Target (thioredoxin from Candidatus Pelagibacterales): MLIDFTDSDFETKVKNEEVSILQFSAAWCAPCKVLKPIMEKLSDEFKDKANFYYADIDEKAINSASAAAVRGVPTVVVYKKGLEVARKVGGLPEQQMRDFLKENL

Starting binder (an antibody Fv): VH: QVQLVQSGAEVKKPGASVKVSCRASGYTFIYHLHSWVRQAPGQGLEWMGWISARFDISDYSQKLQGRVTMTTDTSTNTVYMELRTLQSDDTAVYYCARLELLISGMLITYSIDVWGQGTTVTVSS VL: DVVMTQSPLSLPVTLGQPASISCRSSQSLLGSELRAALNWFQQGPGQSPRRLIYKASNRSSGVPDRFSGSGSGTDFTLKISRVEAEDVGVYYCMQSLQEPYTFGGGTKVEIK

Co-folded model of the target and the binder:
């Protein structure tokens, strides 16, 4: 299950979590719509390893997108205790996204 | 009011380093990227890179890679730029700048919406 | 690197008359995308730059409506409909679509 992310969630949740996965996205973004169900599936597969967030850059996550230097959507960022350890820009097929997550969990 | 206030002028010898500070006020510091831009005497503007205070990530222009370091202090809302191994052609006014995220259709871009007052750095033997 | 070329380099104008400044990108592949990241700045004598225009045609807050930006593809224009004494200074275009961000060489506007 993807958690709906708000800018305040970074300080109140993400900074204290062992692993957090943020999908920066927008409703108008076709590749984001393709990636979202993939990430929902992967969030269940890795539920014991990480918390997964959906961050809409047009809504409640614009400030976090700005601070993260997001230049394209979708962008998936892996945080450990609030520190960025990896990112992937653009949509990926499910297996490539799974491999990316496994490498960074 | 939104402000970027920079440290005072510096005079340096070739081979030295300089560290310029830029204090932000009037906005949420960690929500913005910050850049530095320099202007040699009688010349145009040269972008030097950006830094994120929240995530401590940065990217520098290729020309300056290896000589420039940008840092931040979130307790004082301050951005720093350090330029090492100074040469005479590093003589310039150094501006700190705030970046604004812009969304245009499907594009995400950044613009400079606020500038500091500038810091003159003179490198002379 | 994307080269931004401005013309003219020097623009003497009479008070109350229009002024027009051109900015051209070296890379045509940036066409419709460049509008989203085309900026104009004004630098008054002895002052830091300030943003006038972003997204090619949007005025920043507090910028008088005598300033307007236009253009598409690789060619962009800044116009001042009626030049005032406070408009003297150097004007720069900048693209922020690709790193490194690059500025035009500047256009010096003077009252003749």
């Amino acid at each position: 299950m993807l958690i709906d992310f708000t800018d305040s969630d970074f300080e109140t949740k993400v900074k204290n979590e062992e692993v957090s996965i943020l999908q920066f996205s927008a409703a108008w973004c076709a590749p984001c719509k393709v990636l979202k169900p993939i990430m929902e599936k992967l969030s269940d597969e890795f539920k014991d390893k990480a918390n997964f967030y959906y961050a809409d850059i047009d809504e409640k996550a614009i400030n976090s997108a700005s601070a993260a230097a997001v230049r394209g959507v979708p962008t998936v960022v892996v945080y450990k205790k609030g520190l960025e350890v990896a990112r992937k820009v653009g949509g990926l097929p499910e297996q490539q996204m799974r491999d990316f997550l496994k490498e960074n969990l | 009011q939104v402000q970027l206030v920079q440290s005072g002028a510096e005079v340096k010898k070739p081979g030295a380093s300089v560290k310029v500070s830029c204090r932000a006020s009037g906005y949420t510091f960690i929500y913005h990227l910050h850049s530095w831009v320099r202007q040699a005497p009688g010349q145009g503007l040269e972008w030097m890179g950006w830094i994120s205070a929240r995530f401590d990530i940065s990217d520098y222009s290729q020309k300056l890679q290896g000589r420039v370091t940008m840092t931040t202090d979130t307790s004082t809302n301050t951005v720093y730029m350090e330029l090492r191994t100074l040469q005479s052609d590093d003589t310039a006014v150094y501006y700190c700048a705030r970046l604004e995220l812009l969304i245009s259709g499907m594009l995400i871009t950044y613009s400079i919406d606020v500038w500091g007052q500038g810091t003159t750095v003179t490198v002379s033997s | 690197d994307v080269v931004m070329t401005q013309s003219p380099l020097s623009l003497p104008v009479t008070l109350g008359q229009p002024a027009s400044i051109s900015c051209r990108s070296s890379q045509s592949l940036l066409g419709s995308e460049l509008r989203a990241a085309l900026n104009w700045f004004q630098q008054g004598p002895g002052q830091s730059p300030r943003r006038l225009i972003y997204k090619a045609s949007n005025r920043s807050s507090g910028v008088p409506d005598r300033f307007s930006g236009s253009g598409s593809g690789t060619d962009f224009t800044l116009k001042i409909s009626r030049v005032e004494a406070e408009d003297v200074g150097v004007y720069y275009c900048m693209q922020s679509l690709q790193e490194p961000y690059t500025f035009g060489g500047g256009t010096k506007v003077e009252i003749k």

The site centres on the target's I62–A68 helix and the loop that follows it, A69–V73. F10 and E11 flank it on one side, and W28 and I57 on the other. It is rich in alanines and other nonpolar residues, with R71 supplying a positive charge. The heavy chain (HC) makes most of the starting contacts, while CDR-L3 of the light chain (LC) meets R71.

Binder residues carry an HC or LC prefix and are numbered sequentially along each chain, and residues without a prefix are the target's. All structures here, and all calls on whether an edit helps or hurts binding, are computed rather than measured. Each variant is compared with the template, meaning the best design so far.

The binder is first changed by HC Y31Q, and what follows is a large predicted loss of binding. In the template, this CDR-H1 tyrosine lies against N63 while its backbone hydrogen bonds to S66. With glutamine, the complex cannot be modelled reliably, so there are no new contacts to read. A flexible amide may be a poor substitute for a broad ring resting on the helix.

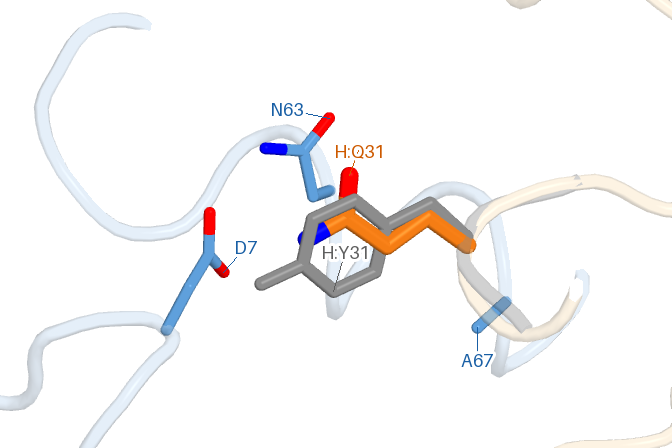
HC Y31Q laid onto the template's pose near D7, N63 and A67, with the old side chain gray, the new one orange and target residues blue. The close-ups each come from a single predicted structure, whose polar contacts are dashed; the text follows the consensus of the predictions, so the two can differ.

Were the binder to take on HC I30V, the expected result would be better binding. The isoleucine sits at the rim and only grazes E11 and A67. Valine, one carbon shorter, keeps just the light touch on A67. Drawing a greasy group back from the charged E11 could help, but such faint contacts do not really explain the gain. This variant becomes the template.

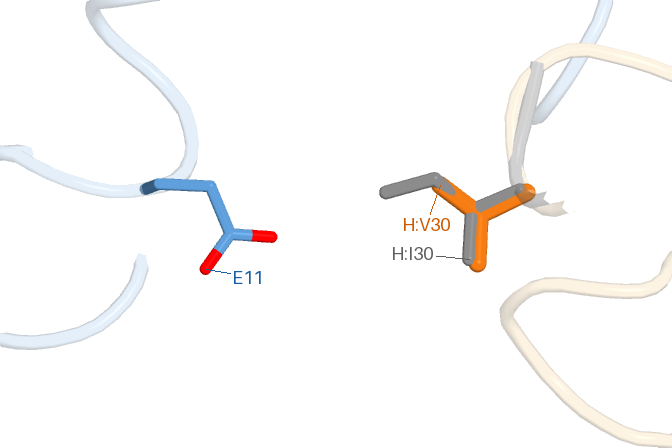
HC I30V, shown with the target's E11.

Binding-wise, the HC I108K variant is predicted to be badly impaired. The CDR-H3 isoleucine nestles between I57 and the V70–V73 stretch, and with lysine no trustworthy binding mode emerges. The likely trouble is a charge forced into a mostly nonpolar patch, where it would have to shed water and sit near the equally positive R71.

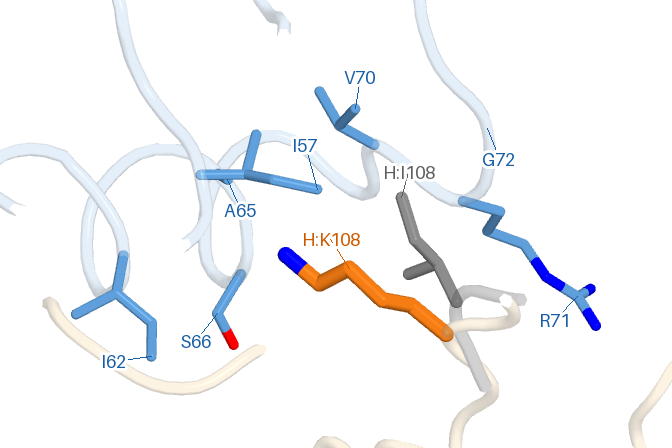
HC I108K, with I57, I62, A65, S66 and V70–G72 of the target.

The predicted affinity with HC Y110W roughly equals the template's. The tyrosine, also in CDR-H3, rests on A69 and hydrogen bonds to the V70 backbone. Tryptophan gives up that bond but keeps A69 and reaches S66. Its wider ring plausibly makes up the difference, which suggests that the hydrogen bond is replaceable. With nothing gained, tyrosine stays.

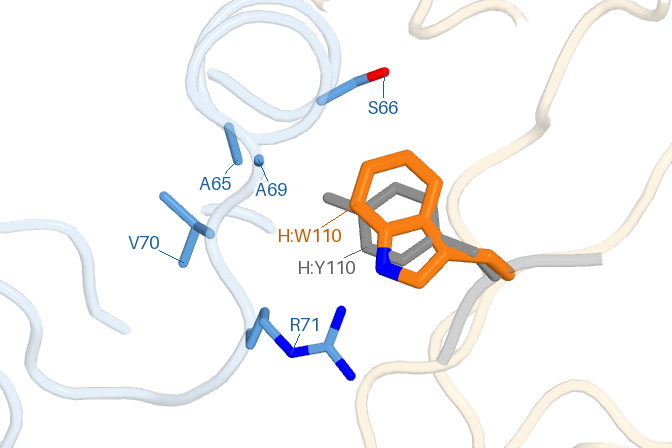
HC Y110W, with the target's A65, S66 and A69–R71.

Introduced into the template, HC L101R produces a steep drop in computed binding. The leucine lies along the helix on I62, A65 and S66. In the variant the antibody docks differently, and the arginine hydrogen bonds to the backbone of G91, outside the original site. My reading is that this helix face has no good place for a long, charged side chain, and one new bond elsewhere is poor compensation.

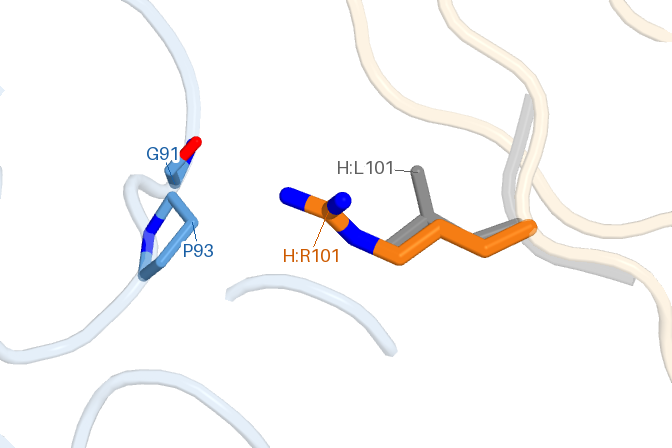
HC L101R near G91 and P93, with the template binder laid onto the variant's pose.

HC R54A seems, in the prediction, to hurt binding. This CDR-H2 arginine does two jobs, lying against F10 and A67 and forming a salt bridge with E11. Alanine cannot make the bridge and hardly reaches the other two residues. Since packing and charge disappear together, the variant cannot tell us which matters more.

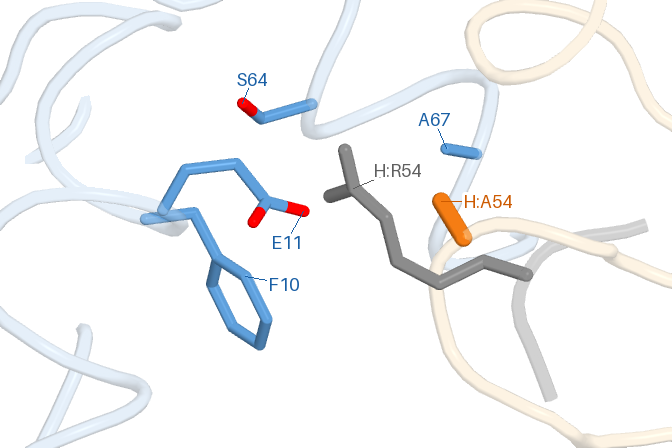
HC R54A, with F10, E11, S64 and A67 of the target.

The next edit is HC L33A, and the modelled consequence is a severe impairment. The CDR-H1 leucine sits against A69, and once it is cut back to a methyl group the antibody has no dependable predicted placement. A target alanine protrudes very little, so the binder probably has to supply the bulk that closes the gap.

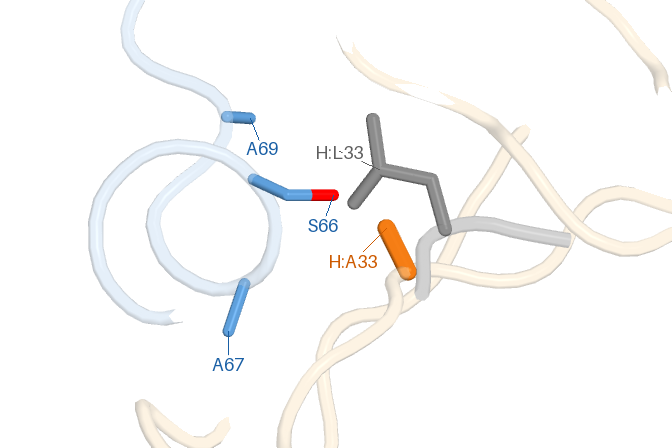
HC L33A beside the target's S66, A67 and A69.

If the same position took HC L33N instead, predicted binding would be far weaker than the template's. Asparagine is close to leucine in size, but polar. It leaves A69, touches A67 and hydrogen bonds to the S66 backbone, while HC Y31 picks up a contact with D7. These additions do not rescue it. Taken with the alanine result, this suggests that the position needs both reach and nonpolar character, so leucine stays.

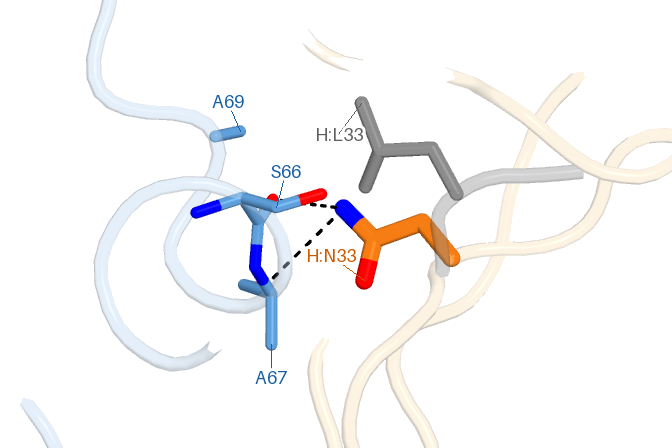
HC L33N beside the target's S66, A67 and A69.

As far as modelled binding goes, the HC L107V variant is improved. Neither leucine nor valine has a lasting contact with the target at this CDR-H3 position. The differences appear elsewhere: LC Y101 gains a hydrogen bond to R71, and the adjacent HC I108 loses its contact with V70. A beta-branched residue restricts the backbone and may settle the loop in a more suitable shape, though that is only an inference. The edit joins HC I30V in the template.

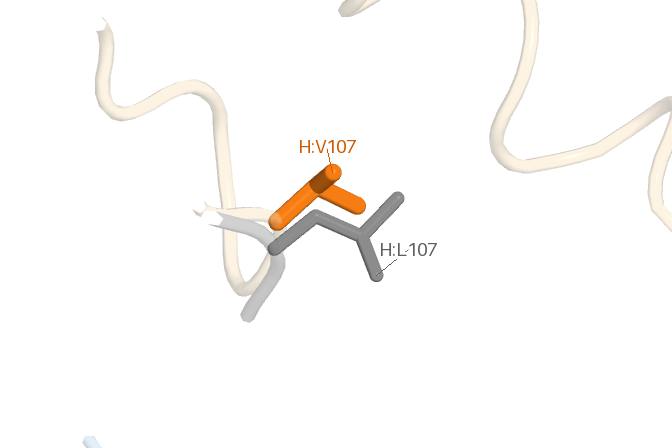
HC L107V, with no target residue close enough to be drawn.

The affinity computed for HC F55S exceeds that of the template. The CDR-H2 phenylalanine covers F10, A67, A68 and Y79, and serine exchanges all of that for a hydrogen bond to E84, on a strand at the edge of the site. Its neighbour HC R54 gains a hydrogen bond to S64 and loses the E11 salt bridge, and LC Y101 loses its bond to R71.

The contacts alone would hardly suggest a gain. Perhaps the ring crowds this corner, whereas a small hydroxyl suits the nearby carboxylate and lets the loop sit more comfortably. The edit is carried forward.

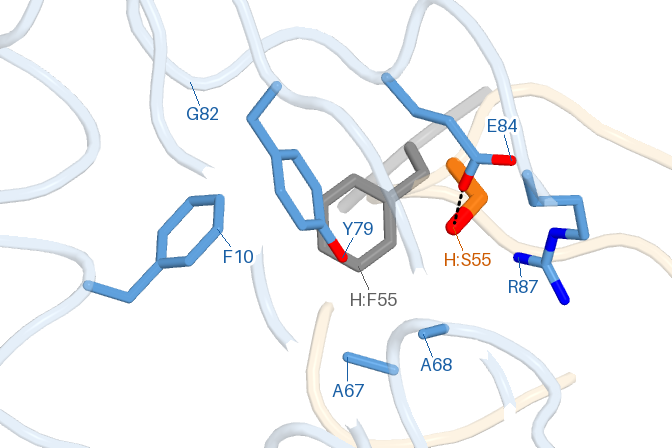
HC F55S, with F10, A67, A68, Y79, G82, E84 and R87 of the target.

Placed in this template, HC Y31S brings a large loss in predicted binding. The backbone hydrogen bond to S66 survives, as it needs no particular side chain, but the packing against N63 goes. HC Y110 also stops packing against V70. Glutamine and serine both fare badly here, which points to the tyrosine side chain itself, most likely its ring, as the important part.

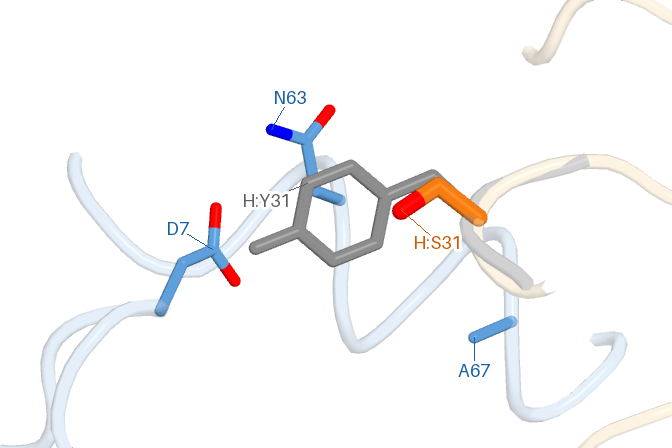
HC Y31S near the target's D7, N63 and A67.

The computed verdict on HC Y110H is that it weakens binding. In the current template the tyrosine spans A69, V70 and R71 and hydrogen bonds to the V70 backbone. Histidine merely brushes V70. It is aromatic too, but smaller and more polar, and it apparently cannot cover the loop as tyrosine or tryptophan does.

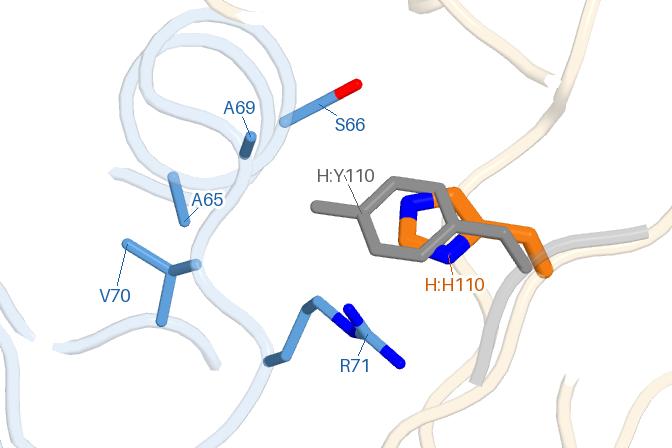
HC Y110H, with the target's A65, S66 and A69–R71.

Changing the binder by HC D59L has essentially no net effect on predicted binding. One might expect an aspartate near R71 to be valuable, but this CDR-H2 residue only skims the arginine, and leucine does the same. HC Y110 loses its R71 contact at no evident cost. The position looks too peripheral for its charge to matter much, and the template keeps aspartate.

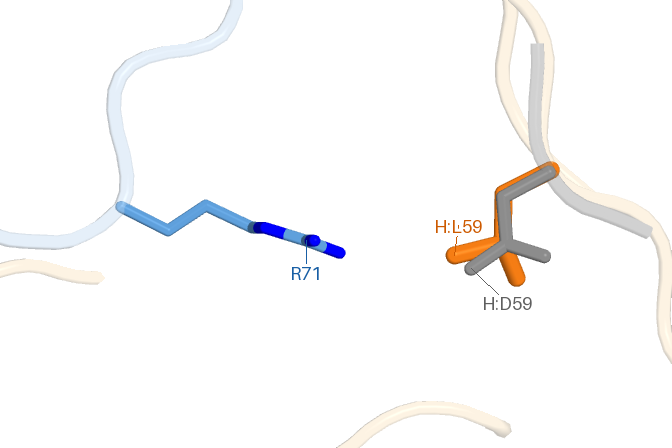
HC D59L, shown with the target's R71.

With HC G105D, the binder would be expected to bind about as well as before. The CDR-H3 glycine makes glancing contact with W28, and aspartate has no persistent target contact at all. The new charge presumably faces solvent, and the loop seems not to depend on glycine's flexibility here. The edit is not kept.

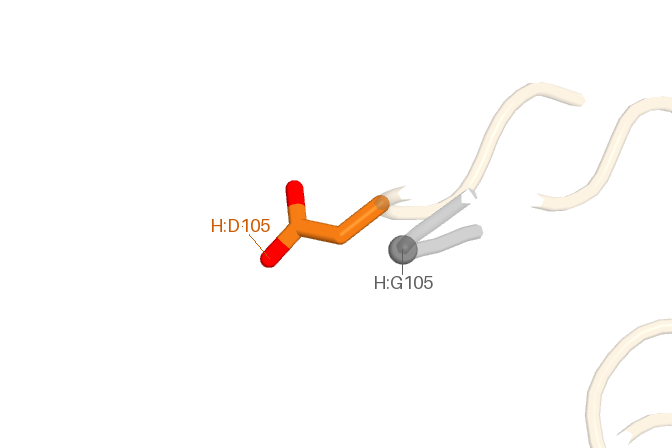
HC G105D, with no target residue near enough to be drawn.

In terms of predicted binding, the HC Y110M variant is impaired. Tyrosine's packing across A69–R71 and its bond to the V70 backbone shrink to a faint touch on V70. Methionine is long and nonpolar, but it is also narrow and flexible, so hydrophobicity alone does not appear to replace a flat ring.

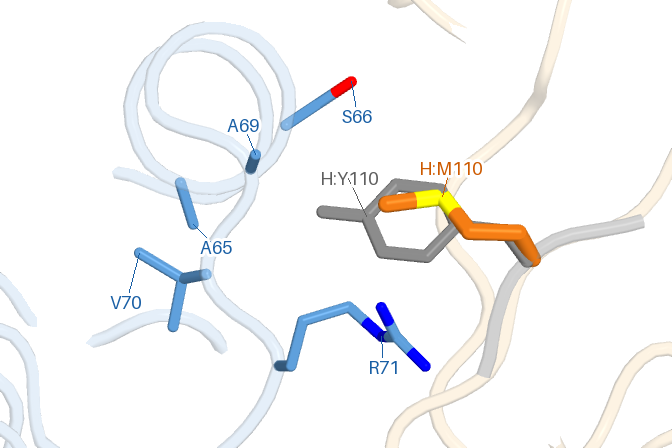
HC Y110M, with the target's A65, S66 and A69–R71.

The modelled affinity with HC I108Y trails the template's. The isoleucine now contacts W28, I57, R71, G72 and V73, and tyrosine touches the very same residues. The visible difference is that HC I103 slides from I57 to I62. The larger ring may be nudging the rest of CDR-H3 out of place, so having the same neighbours need not mean fitting as well. Isoleucine stays.

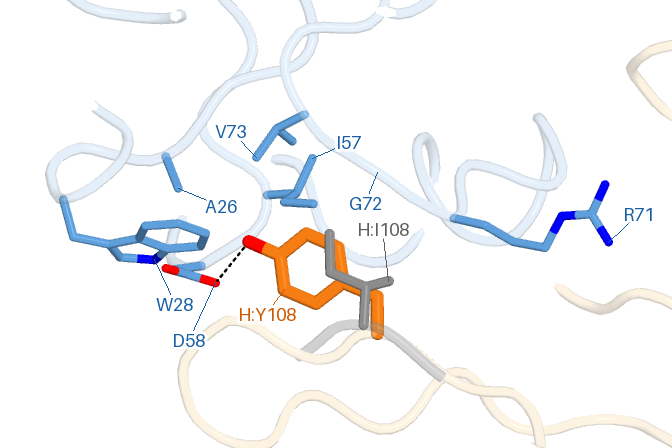
HC I108Y, with A26, W28, I57, D58 and R71–V73 of the target.

Built into the template, HC Y110V lowers predicted binding. Valine retains a contact with R71 but loses A69, V70 and the backbone hydrogen bond. It is probably too short to lie across the loop. Of the replacements tried here, only tryptophan keeps pace with tyrosine, which fits a preference for a large aromatic face.

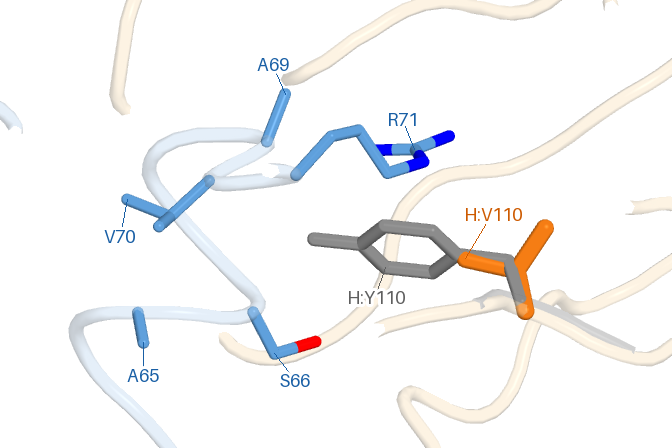
HC Y110V, with the target's A65, S66 and A69–R71.

The best design overall carries HC I30V, HC F55S and HC L107V. It is predicted to bind far better than the starting antibody, and its interface is modelled with confidence.

Its sequence: VH: QVQLVQSGAEVKKPGASVKVSCRASGYTFVYHLHSWVRQAPGQGLEWMGWISARSDISDYSQKLQGRVTMTTDTSTNTVYMELRTLQSDDTAVYYCARLELLISGMVITYSIDVWGQGTTVTVSS VL: DVVMTQSPLSLPVTLGQPASISCRSSQSLLGSELRAALNWFQQGPGQSPRRLIYKASNRSSGVPDRFSGSGSGTDFTLKISRVEAEDVGVYYCMQSLQEPYTFGGGTKVEIK

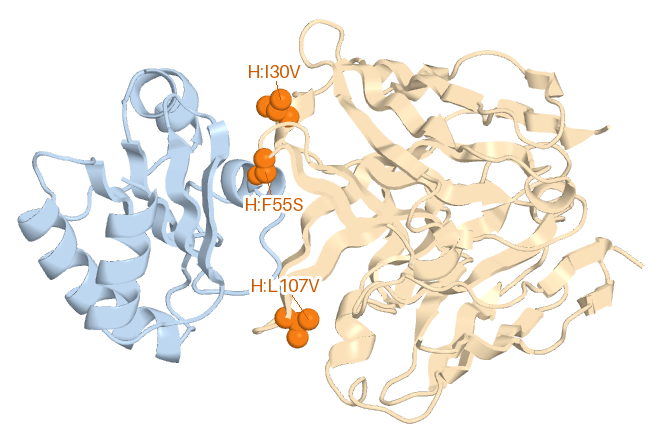
The whole final complex, with the target pale blue, the binder pale orange and the side chains that differ from the start as orange spheres.

For this target, the predictions favor close, largely nonpolar coverage of the I62–A68 helix and the loop after it. That means tyrosine at HC 31 against N63, leucine at HC 33 against A69, and leucine at HC 101 along the helix. HC 108 does best with a branched aliphatic residue among W28, I57 and R71–V73, and HC 110 with a large aromatic over A69–R71. HC W50 on A69, HC S52 on the A67 backbone, HC I103 on I57 and D58, HC M106 on W28 and the salt bridge from LC E99 to R71 complete the modelled interface, though no variant tests them.

Around that core, the predictions prefer arginine at HC 54, reaching F10, A67 and S64, a small polar residue at HC 55 facing E84, and valine at HC 30 and HC 107. HC 59 and HC 105 tolerate the changes tried. They disfavor positive charge at HC 101 or HC 108, a bulky ring at HC 108, and smaller or more polar residues at HC 31, HC 33 and HC 110, even where the replacement offers a new hydrogen bond.